A binder for this site on the bacterial UPF0102 protein EDM80_01925 faced two kinds of chemistry. One target helix offered mostly hydrophobic side chains, which favor burial, while a second helix and nearby loops mixed these with charged groups, which are costly to strip of water unless they find a partner.

Target sequence: MFLLELIESVWDEVMARLRPRRRGASPTRARGDLAEDFALEFLLQQGFTLLARNLGDERGELDLVGRQRGFDGIVVVEVRARREGGLLAPREAVNRRKQRQVVKTARRLLPRHQLHGPLRFDIVGVWLNEQHKPVRAQRFESAFK

Starting binder: SELKRRIAELKRRMYEIADVMKNLLQRIILVKRRLAYLYASSDDDDGDPSDDPEVIEANIHLGELKAQLAAKLAELIATNDEYEAAMKAYEEAQ

Modelled complex:
Amino acid sequence: MFLLELIESVWDEVMARLRPRRRGASPTRARGDLAEDFALEFLLQQGFTLLARNLGDERGELDLVGRQRGFDGIVVVEVRARREGGLLAPREAVNRRKQRQVVKTARRLLPRHQLHGPLRFDIVGVWLNEQHKPVRAQRFESAFK
Amino acid sequence: SELKRRIAELKRRMYEIADVMKNLLQRIILVKRRLAYLYASSDDDDGDPSDDPEVIEANIHLGELKAQLAAKLAELIATNDEYEAAMKAYEEAQ
């Protein structure tokens, strides 16, 4: 039954893509996951489609990998959390060394996972309040290459 | 033929509806995770979490997303009925 197979595929794909891969996460990593979840929620409202999260190995990790409505390619999103009132904008918090690392990691990992096409690198800044709760997000499209 | 073209169009629409359903379901799961966090992180001095504007907003948004998912599922089912009828008509015309 094509209908039932399609519905099962929807459920299976969503559950696989949202399932965390980490085991025994530390408190610091748990806070990072909260910021990433907030960023992903924000992106999904903007026509982002998640393909993978926390894609990586011992040499590097990509926060979020997906597609964006209106872009024929793969979008890699770097998530940066910061406290409200900080002096550095989230775009500025991803220095050139980190930018190069993310690009190099994407070029290494994405082909191994059958993800091909033009690459775009976005940043999502997530602001945290005094209780470390995410309160807003902002997207910087094509923030680096 | 017209019927073959109609079948292809209906199948394409079903995949498009499924993609919207994936997006909605992902957003529902993430809102639920945010709600769980907000409840778990509240203490006695913060008052009742259910009165927190962030919790109220999240619950409203969750309800809207659930309604949108149900509507898309109904749309998928209706489109599948059209698809199966078109497939049957095509087979009978062969």
């Amino acid at each position: 039954m094509f209908l039932l197979e399609l519905i099962e595929s929807v459920w299976d794909e969503v559950m696989a893509r949202l399932r965390p891969r980490r085991r025994g996460a530390s408190p610091t990593r748990a806070r990072g996951d909260l910021a990433e979840d907030f960023a992903l929620e924000f992106l999904l409202q903007q026509g982002f489609t998640l393909l993978a999260r926390n894609l990586g190995d011992e040499r590097g990790e990509l926060d979020l990998v997906g597609r964006q409505r209106g872009f024929d390619g793969i979008v890699v999103v770097e998530v940066r959390a910061r406290r409200e009132g900080g002096l550095l904008a989230p775009r500025e918090a991803v220095n050139r060394r980190k930018q190069r690392q993310v690009v190099k990691t994407a070029r290494r990992l994405l082909p191994r996972h059958q993800l091909h096409g033009p690459l775009r690198f976005d940043i999502v800044g997530v602001w945290l309040n005094e209780q470390h709760k995410p309160v807003r997000a902002q997207r910087f499209e094509s923030a680096f290459k | 033929s017209e019927l073959k073209r109609r079948i292809a169009e209906l199948k394409r629409r079903m995949y498009e509806i499924a993609d919207v359903m994936k997006n909605l379901l992902q957003r529902i799961i993430l809102v639920k995770r945010r709600l769980a966090y907000l409840y778990a992180s509240s203490d006695d001095d913060d008052g009742d979490p259910s009165d927190d504007p962030e919790v109220i907003e999240a619950n409203i948004h969750l309800g809207e997303l659930k309604a949108q998912l149900a509507a898309k599922l109904a749309e998928l089912i209706a489109t599948n009925d059209e698809y199966e009828a078109a497939m049957k008509a095509y087979e009978e015309a062969q």

The binder's first helix supplied most of the interface, running from target F2 and L6 past V14 and L18 to D37 and E41. Each design was made from, and compared with, the best one so far, called the baseline. All structures and effects on binding were computed, not measured. Mutations always refer to the binder.

## Design 1: K22I

K22I was expected to enhance affinity. The lysine, in the first helix, had lain against target V10 and V14 and formed a salt bridge with E13. Isoleucine gave up the bridge, kept both valines and reached target T49, suggesting that a branched hydrocarbon suited this patch. Binder N23 and Q26 also gained hydrogen bonds to the target backbone. This became the baseline.

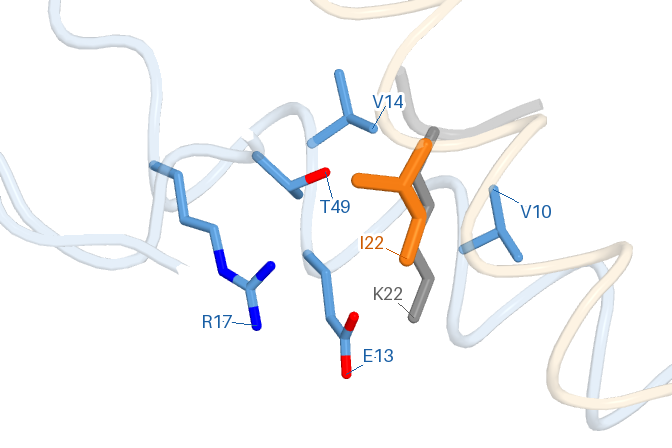
K22I, with the old side chain in gray, the new one in orange and target V10, E13, V14, R17 and T49 in blue. In every panel, a dashed line is a polar contact in that particular model; a bond that most other predictions lack is treated as absent in the text.

## Design 2: E54Y

E54Y left predicted binding about the same. In the second helix, a salt bridge to target K133 was exchanged for packing against target V135, perhaps an even trade. The baseline stayed.

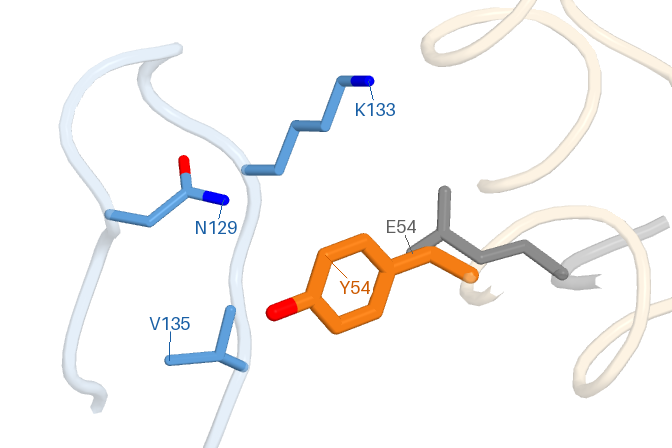
E54Y with target N129, K133 and V135.

## Design 3: M21V+I22L+R34A

M21V+I22L+R34A was strongly disfavored by the calculation. Leucine lost isoleucine's contacts with target V10 and V14, a reminder that isomers can fit differently. Alanine removed a salt bridge to target E41, and the new valine only grazed target V10. Either loss could have contributed.

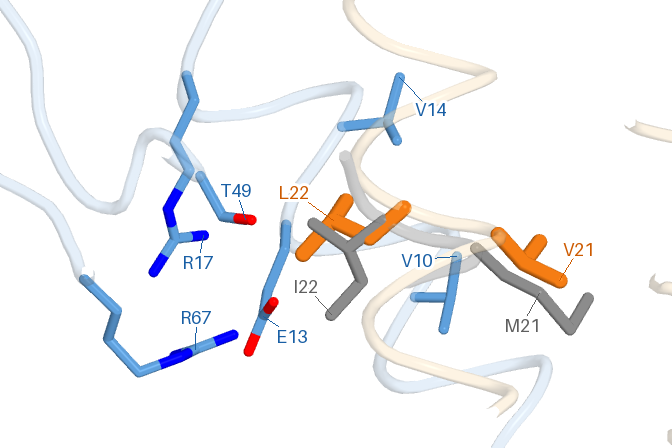
I22L and M21V near target V10, E13, V14 and T49.

## Design 4: R27W+V31T+H61S

Predicted binding was much weaker with R27W+V31T+H61S. Binder R27 had rested on target L44 and Q45, while the other two residues made only glancing contacts. The variant could not be placed reliably, so there were no new contacts to explain the result.

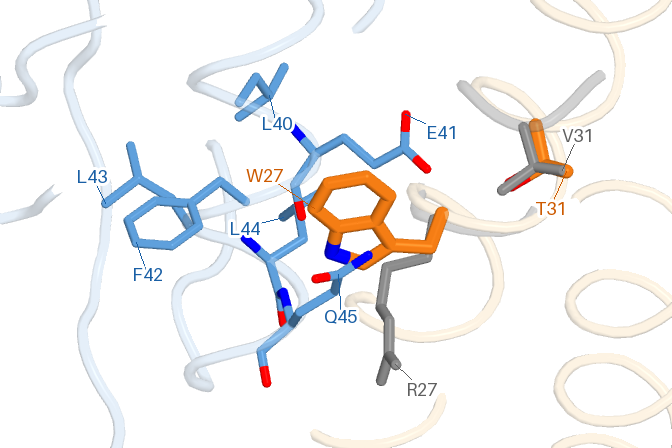
R27W and V31T overlaid on the baseline pose, beside target L40 through Q45.

## Design 5: Y15F+Q26L+V31H

Y15F+Q26L+V31H was expected to reduce affinity sharply. Phenylalanine preserved packing with target F2 and L6, and histidine added a hydrogen bond to target E41. Leucine, however, lost contact with target L44 and could not replace glutamine's hydrogen bond to the backbone of target L50. Binder N23 lost its bonds to the target backbone too, so these losses may have outweighed the gain.

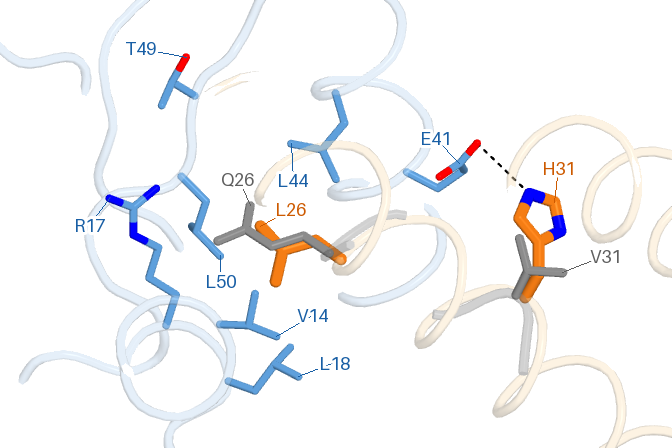
Q26L and V31H with target V14, L18, E41, L44 and L50.

## Design 6: I29F+A40D+N80Y

The calculation disfavored I29F+A40D+N80Y. Position 29 still met target L18, position 40 still had no stable partner, and position 80 shifted from target L3 to F2. Binder K11 and M14 lost contact with target F2 and L6, respectively, hinting that the added rings disturbed existing packing.

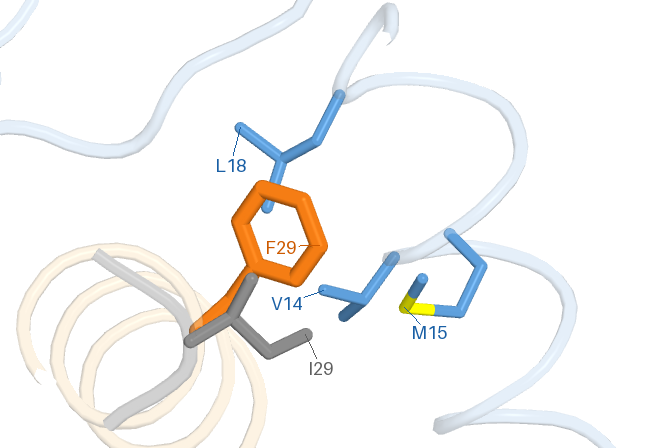
I29F beside target V14, M15 and L18.

## Design 7: N23L+Q26W+L73R

N23L+Q26W+L73R made predicted binding far weaker. Binder N23 and Q26 had hydrogen-bonded to the target backbone, whereas L73 had no lasting contact. Replacing both amides with hydrophobic groups may have been costly, but the modelled complex was too uncertain to tell.

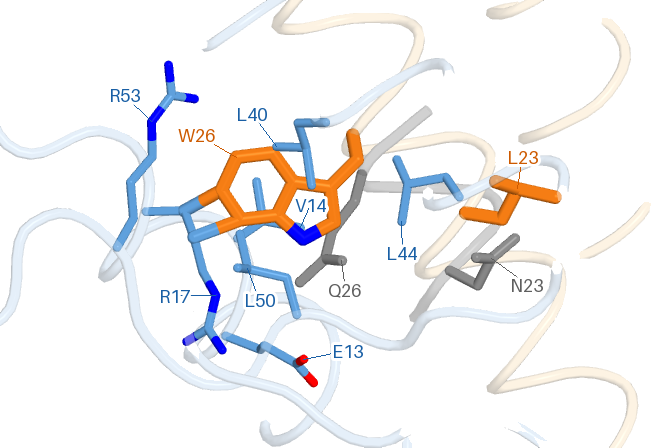
Q26W and N23L with target V14, R17, L40, L44 and L50.

## Design 8: Q26M+I29N+E54Y

Q26M+I29N+E54Y was favored by the calculation. Methionine gave up the bond to target L50 and lay along target V14, R17 and L18, where its flexible, unbranched chain may have fitted well. Asparagine kept the contact with target L18. Tyrosine spread over target K133, P134 and V135 and hydrogen-bonded to the P134 backbone, while binder R27 gained a salt bridge to target E41.

E54Y alone had been neutral, so the gain apparently involved its companions or the combination. All three mutations entered the baseline.

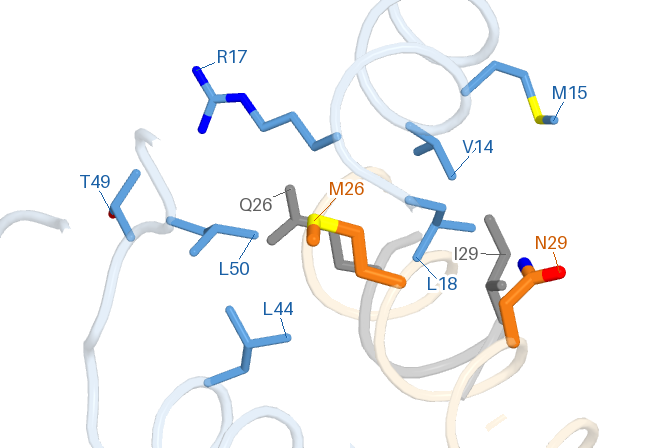
Q26M and I29N near target V14, R17, L18, L44 and L50.

## Design 9: L25F+L65K+Y83M

L25F+L65K+Y83M was expected to reduce affinity. Phenylalanine reached target W11 as well as V14, position 65 remained marginal, and methionine kept tyrosine's contact with target F2. The cost may have arisen elsewhere, since binder R27 lost its bridge to target E41, although binder R34 formed one instead.

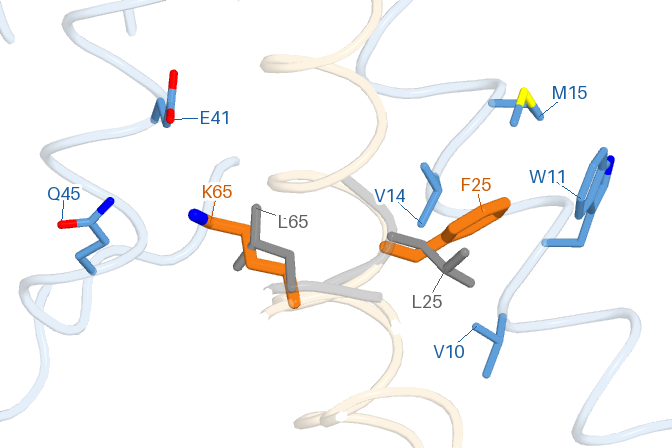
L25F and L65K with target W11, V14, E41 and Q45.

## Design 10: R27M

With R27M, predicted binding was much weaker. Arginine had offered both a long stem, which packed against target E41, L44 and Q45, and a positive tip that paired with E41. Methionine retained only target L44, and binder N23 lost its hydrogen bond to that residue's backbone. This single mutation suggested that arginine's charge and reach mattered here, and a new bridge from binder R34 to target E41 did not compensate.

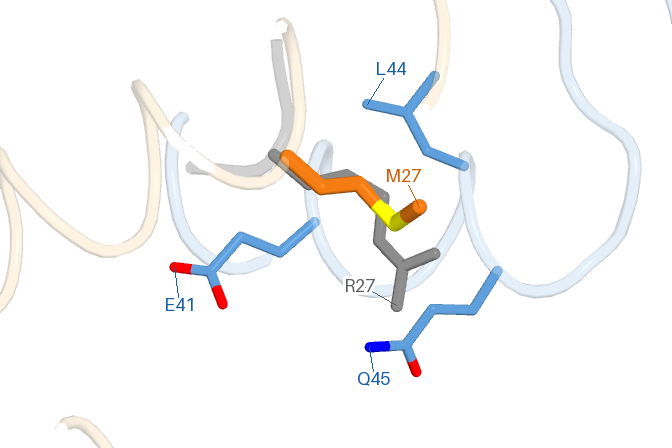
R27M beside target E41, L44 and Q45.

## Design 11: R27Q+Y54N+N80H

The calculation heavily disfavored R27Q+Y54N+N80H. Glutamine, polar but uncharged, kept only target L44, just as methionine had. Asparagine merely brushed target N129 and V135 where tyrosine had packed broadly, and histidine preserved the contact with target L3. The first two mutations were the likelier causes.

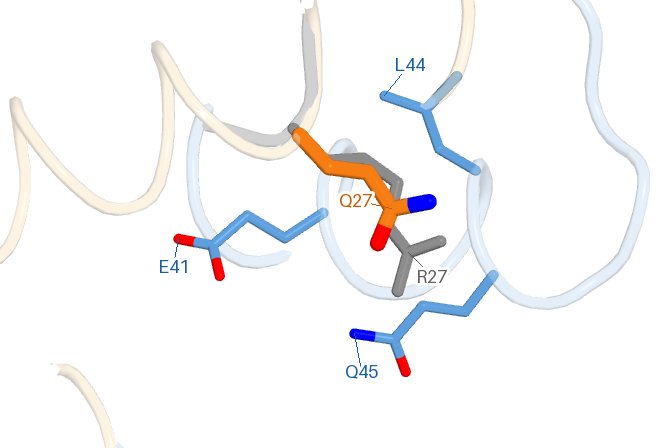
R27Q beside target E41, L44 and Q45.

## Design 12: M21I+N23M+V31R

A large drop in affinity was expected from M21I+N23M+V31R. Position 21 remained peripheral, while methionine at 23 replaced the hydrogen bond to the target L44 backbone with simple packing. The new arginine paired with target E41, but binder R27 and H61 lost their polar bonds to it. The added salt bridge thus seemed to displace existing interactions.

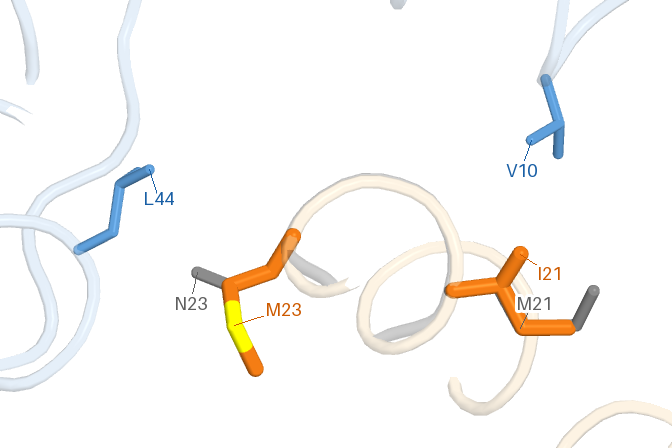
N23M and M21I with target V10 and L44.

## Design 13: Y54D

Y54D greatly weakened predicted binding. Aspartate held none of tyrosine's contacts with target K133, P134 and V135, despite a charge complementary to the lysine's, and binder R27 lost its bridge to target E41. The side chain was probably too short to span the gap as glutamate once had, and too polar to replace the ring.

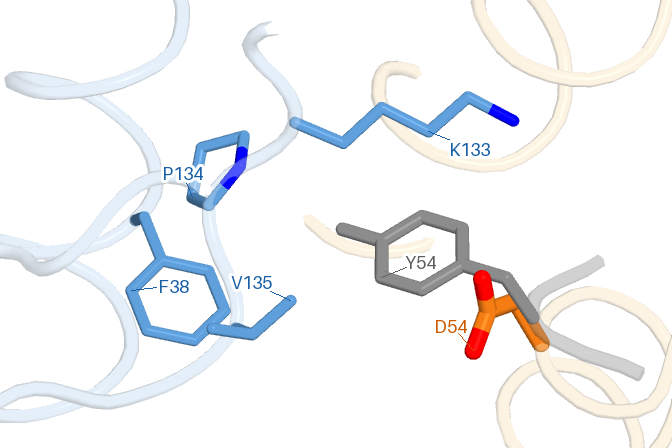
Y54D near target F38, K133, P134 and V135.

## Design 14: Y54N

Y54N was disfavored by the calculation, though less severely than Y54D. Tyrosine's packing and backbone hydrogen bond gave way to faint contacts with target N129 and V135. Because asparagine and aspartate are similar in size, the comparison suggested that shortening the side chain was costly and that a charge on so short a chain added to the cost.

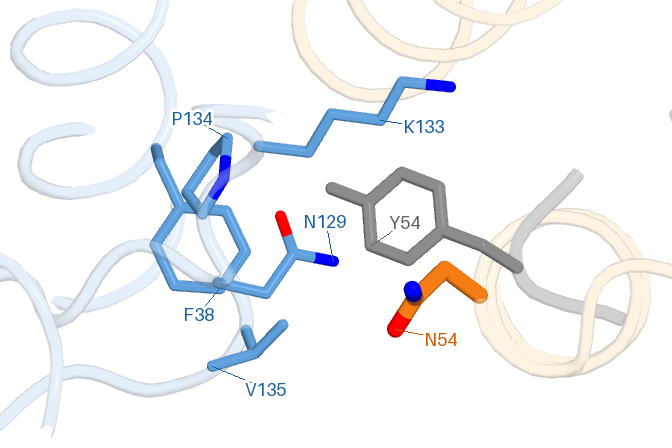
Y54N near target F38, N129, K133, P134 and V135.

## Design 15: I22M+R34Y+Y54L

Predicted binding was stronger with I22M+R34Y+Y54L. Leucine kept contact with target K133 and V135 but lost the hydrogen bond to the P134 backbone. The new tyrosine at 34 supplied that bond from the first helix, while preserving arginine's packing against target L34 and F38. Methionine held target E13 and V14 but released V10.

The handover of the hydrogen bond may explain why tyrosine could now be spared at 54, although no mutation was tested alone. All three were carried forward.

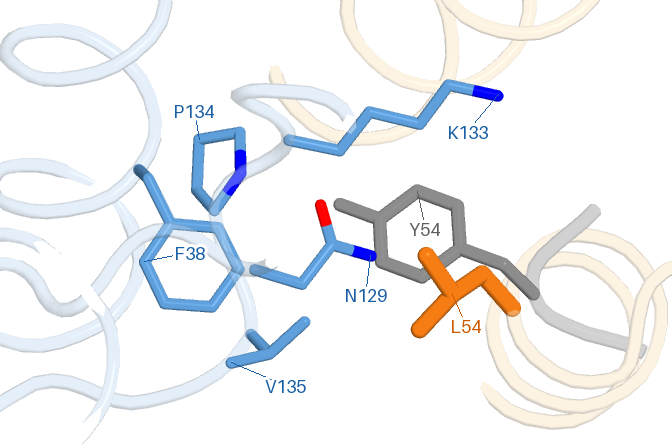
Y54L with target F38, N129, K133, P134 and V135.

## Design 16: N23Q+L25W+L65N

N23Q+L25W+L65N was expected to reduce affinity greatly. Tryptophan added target V10 to leucine's contacts with W11 and V14, and position 65 still only skimmed target E41. Glutamine, one methylene longer than asparagine, lost the bond to the target L44 backbone, suggesting a geometric requirement that extra packing could not offset.

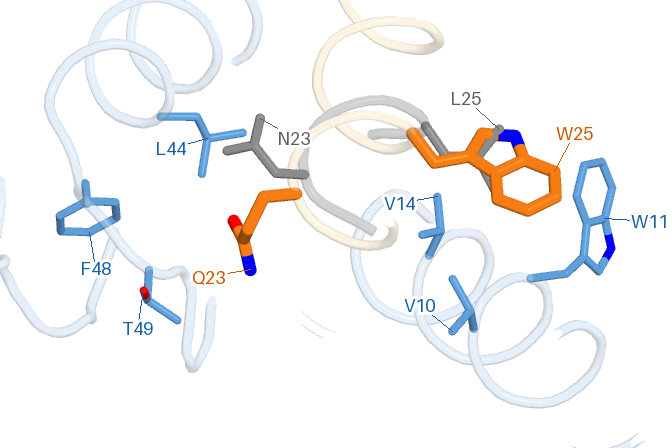
L25W and N23Q with target V10, W11, V14, L44, F48 and T49.

## What this target wants from a binder

Design 15 was the best overall, with predicted binding far stronger than that of the starting binder, from which it differed by K22M+Q26M+I29N+R34Y+E54L.

Final binder: SELKRRIAELKRRMYEIADVMMNLLMRINLVKRYLAYLYASSDDDDGDPSDDPLVIEANIHLGELKAQLAAKLAELIATNDEYEAAMKAYEEAQ

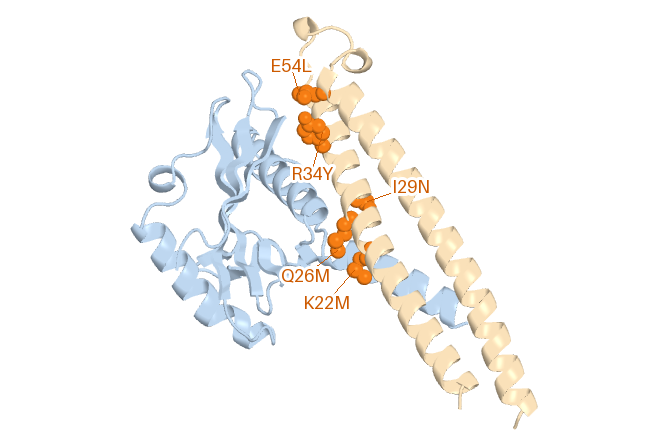
The final complex, with the target in pale blue, the binder in pale orange and side chains that differ from the start as orange spheres.

The predictions favored hydrophobic side chains around target V14 and L18: isoleucine or methionine at binder position 22, leucine at 25 and methionine at 26. Of these, only isoleucine at 22 was tested in isolation. Binder M14, Y15, A18, L76 and Y83 covered the patch formed by target F2, L3 and L6 in both the starting and final models, while binder L30 and R33 engaged target D37 and its surroundings.

Among polar contacts, the calculation most clearly favored arginine at 27, paired with target E41. It also appeared to prefer asparagine at 23, bonded to the target L44 backbone, although that position was only changed alongside others. Against target K133 to V135, it favored a side chain at 54 large enough to pack, with a tyrosine at either 54 or 34 bonding to the target P134 backbone.

The predictions argued against uncharged replacements at 27 and short polar residues at 54. More tentatively, they disfavored replacing binder N23, adding aromatic bulk at 25, 26 or 29, and introducing a rival partner for target E41 at position 31.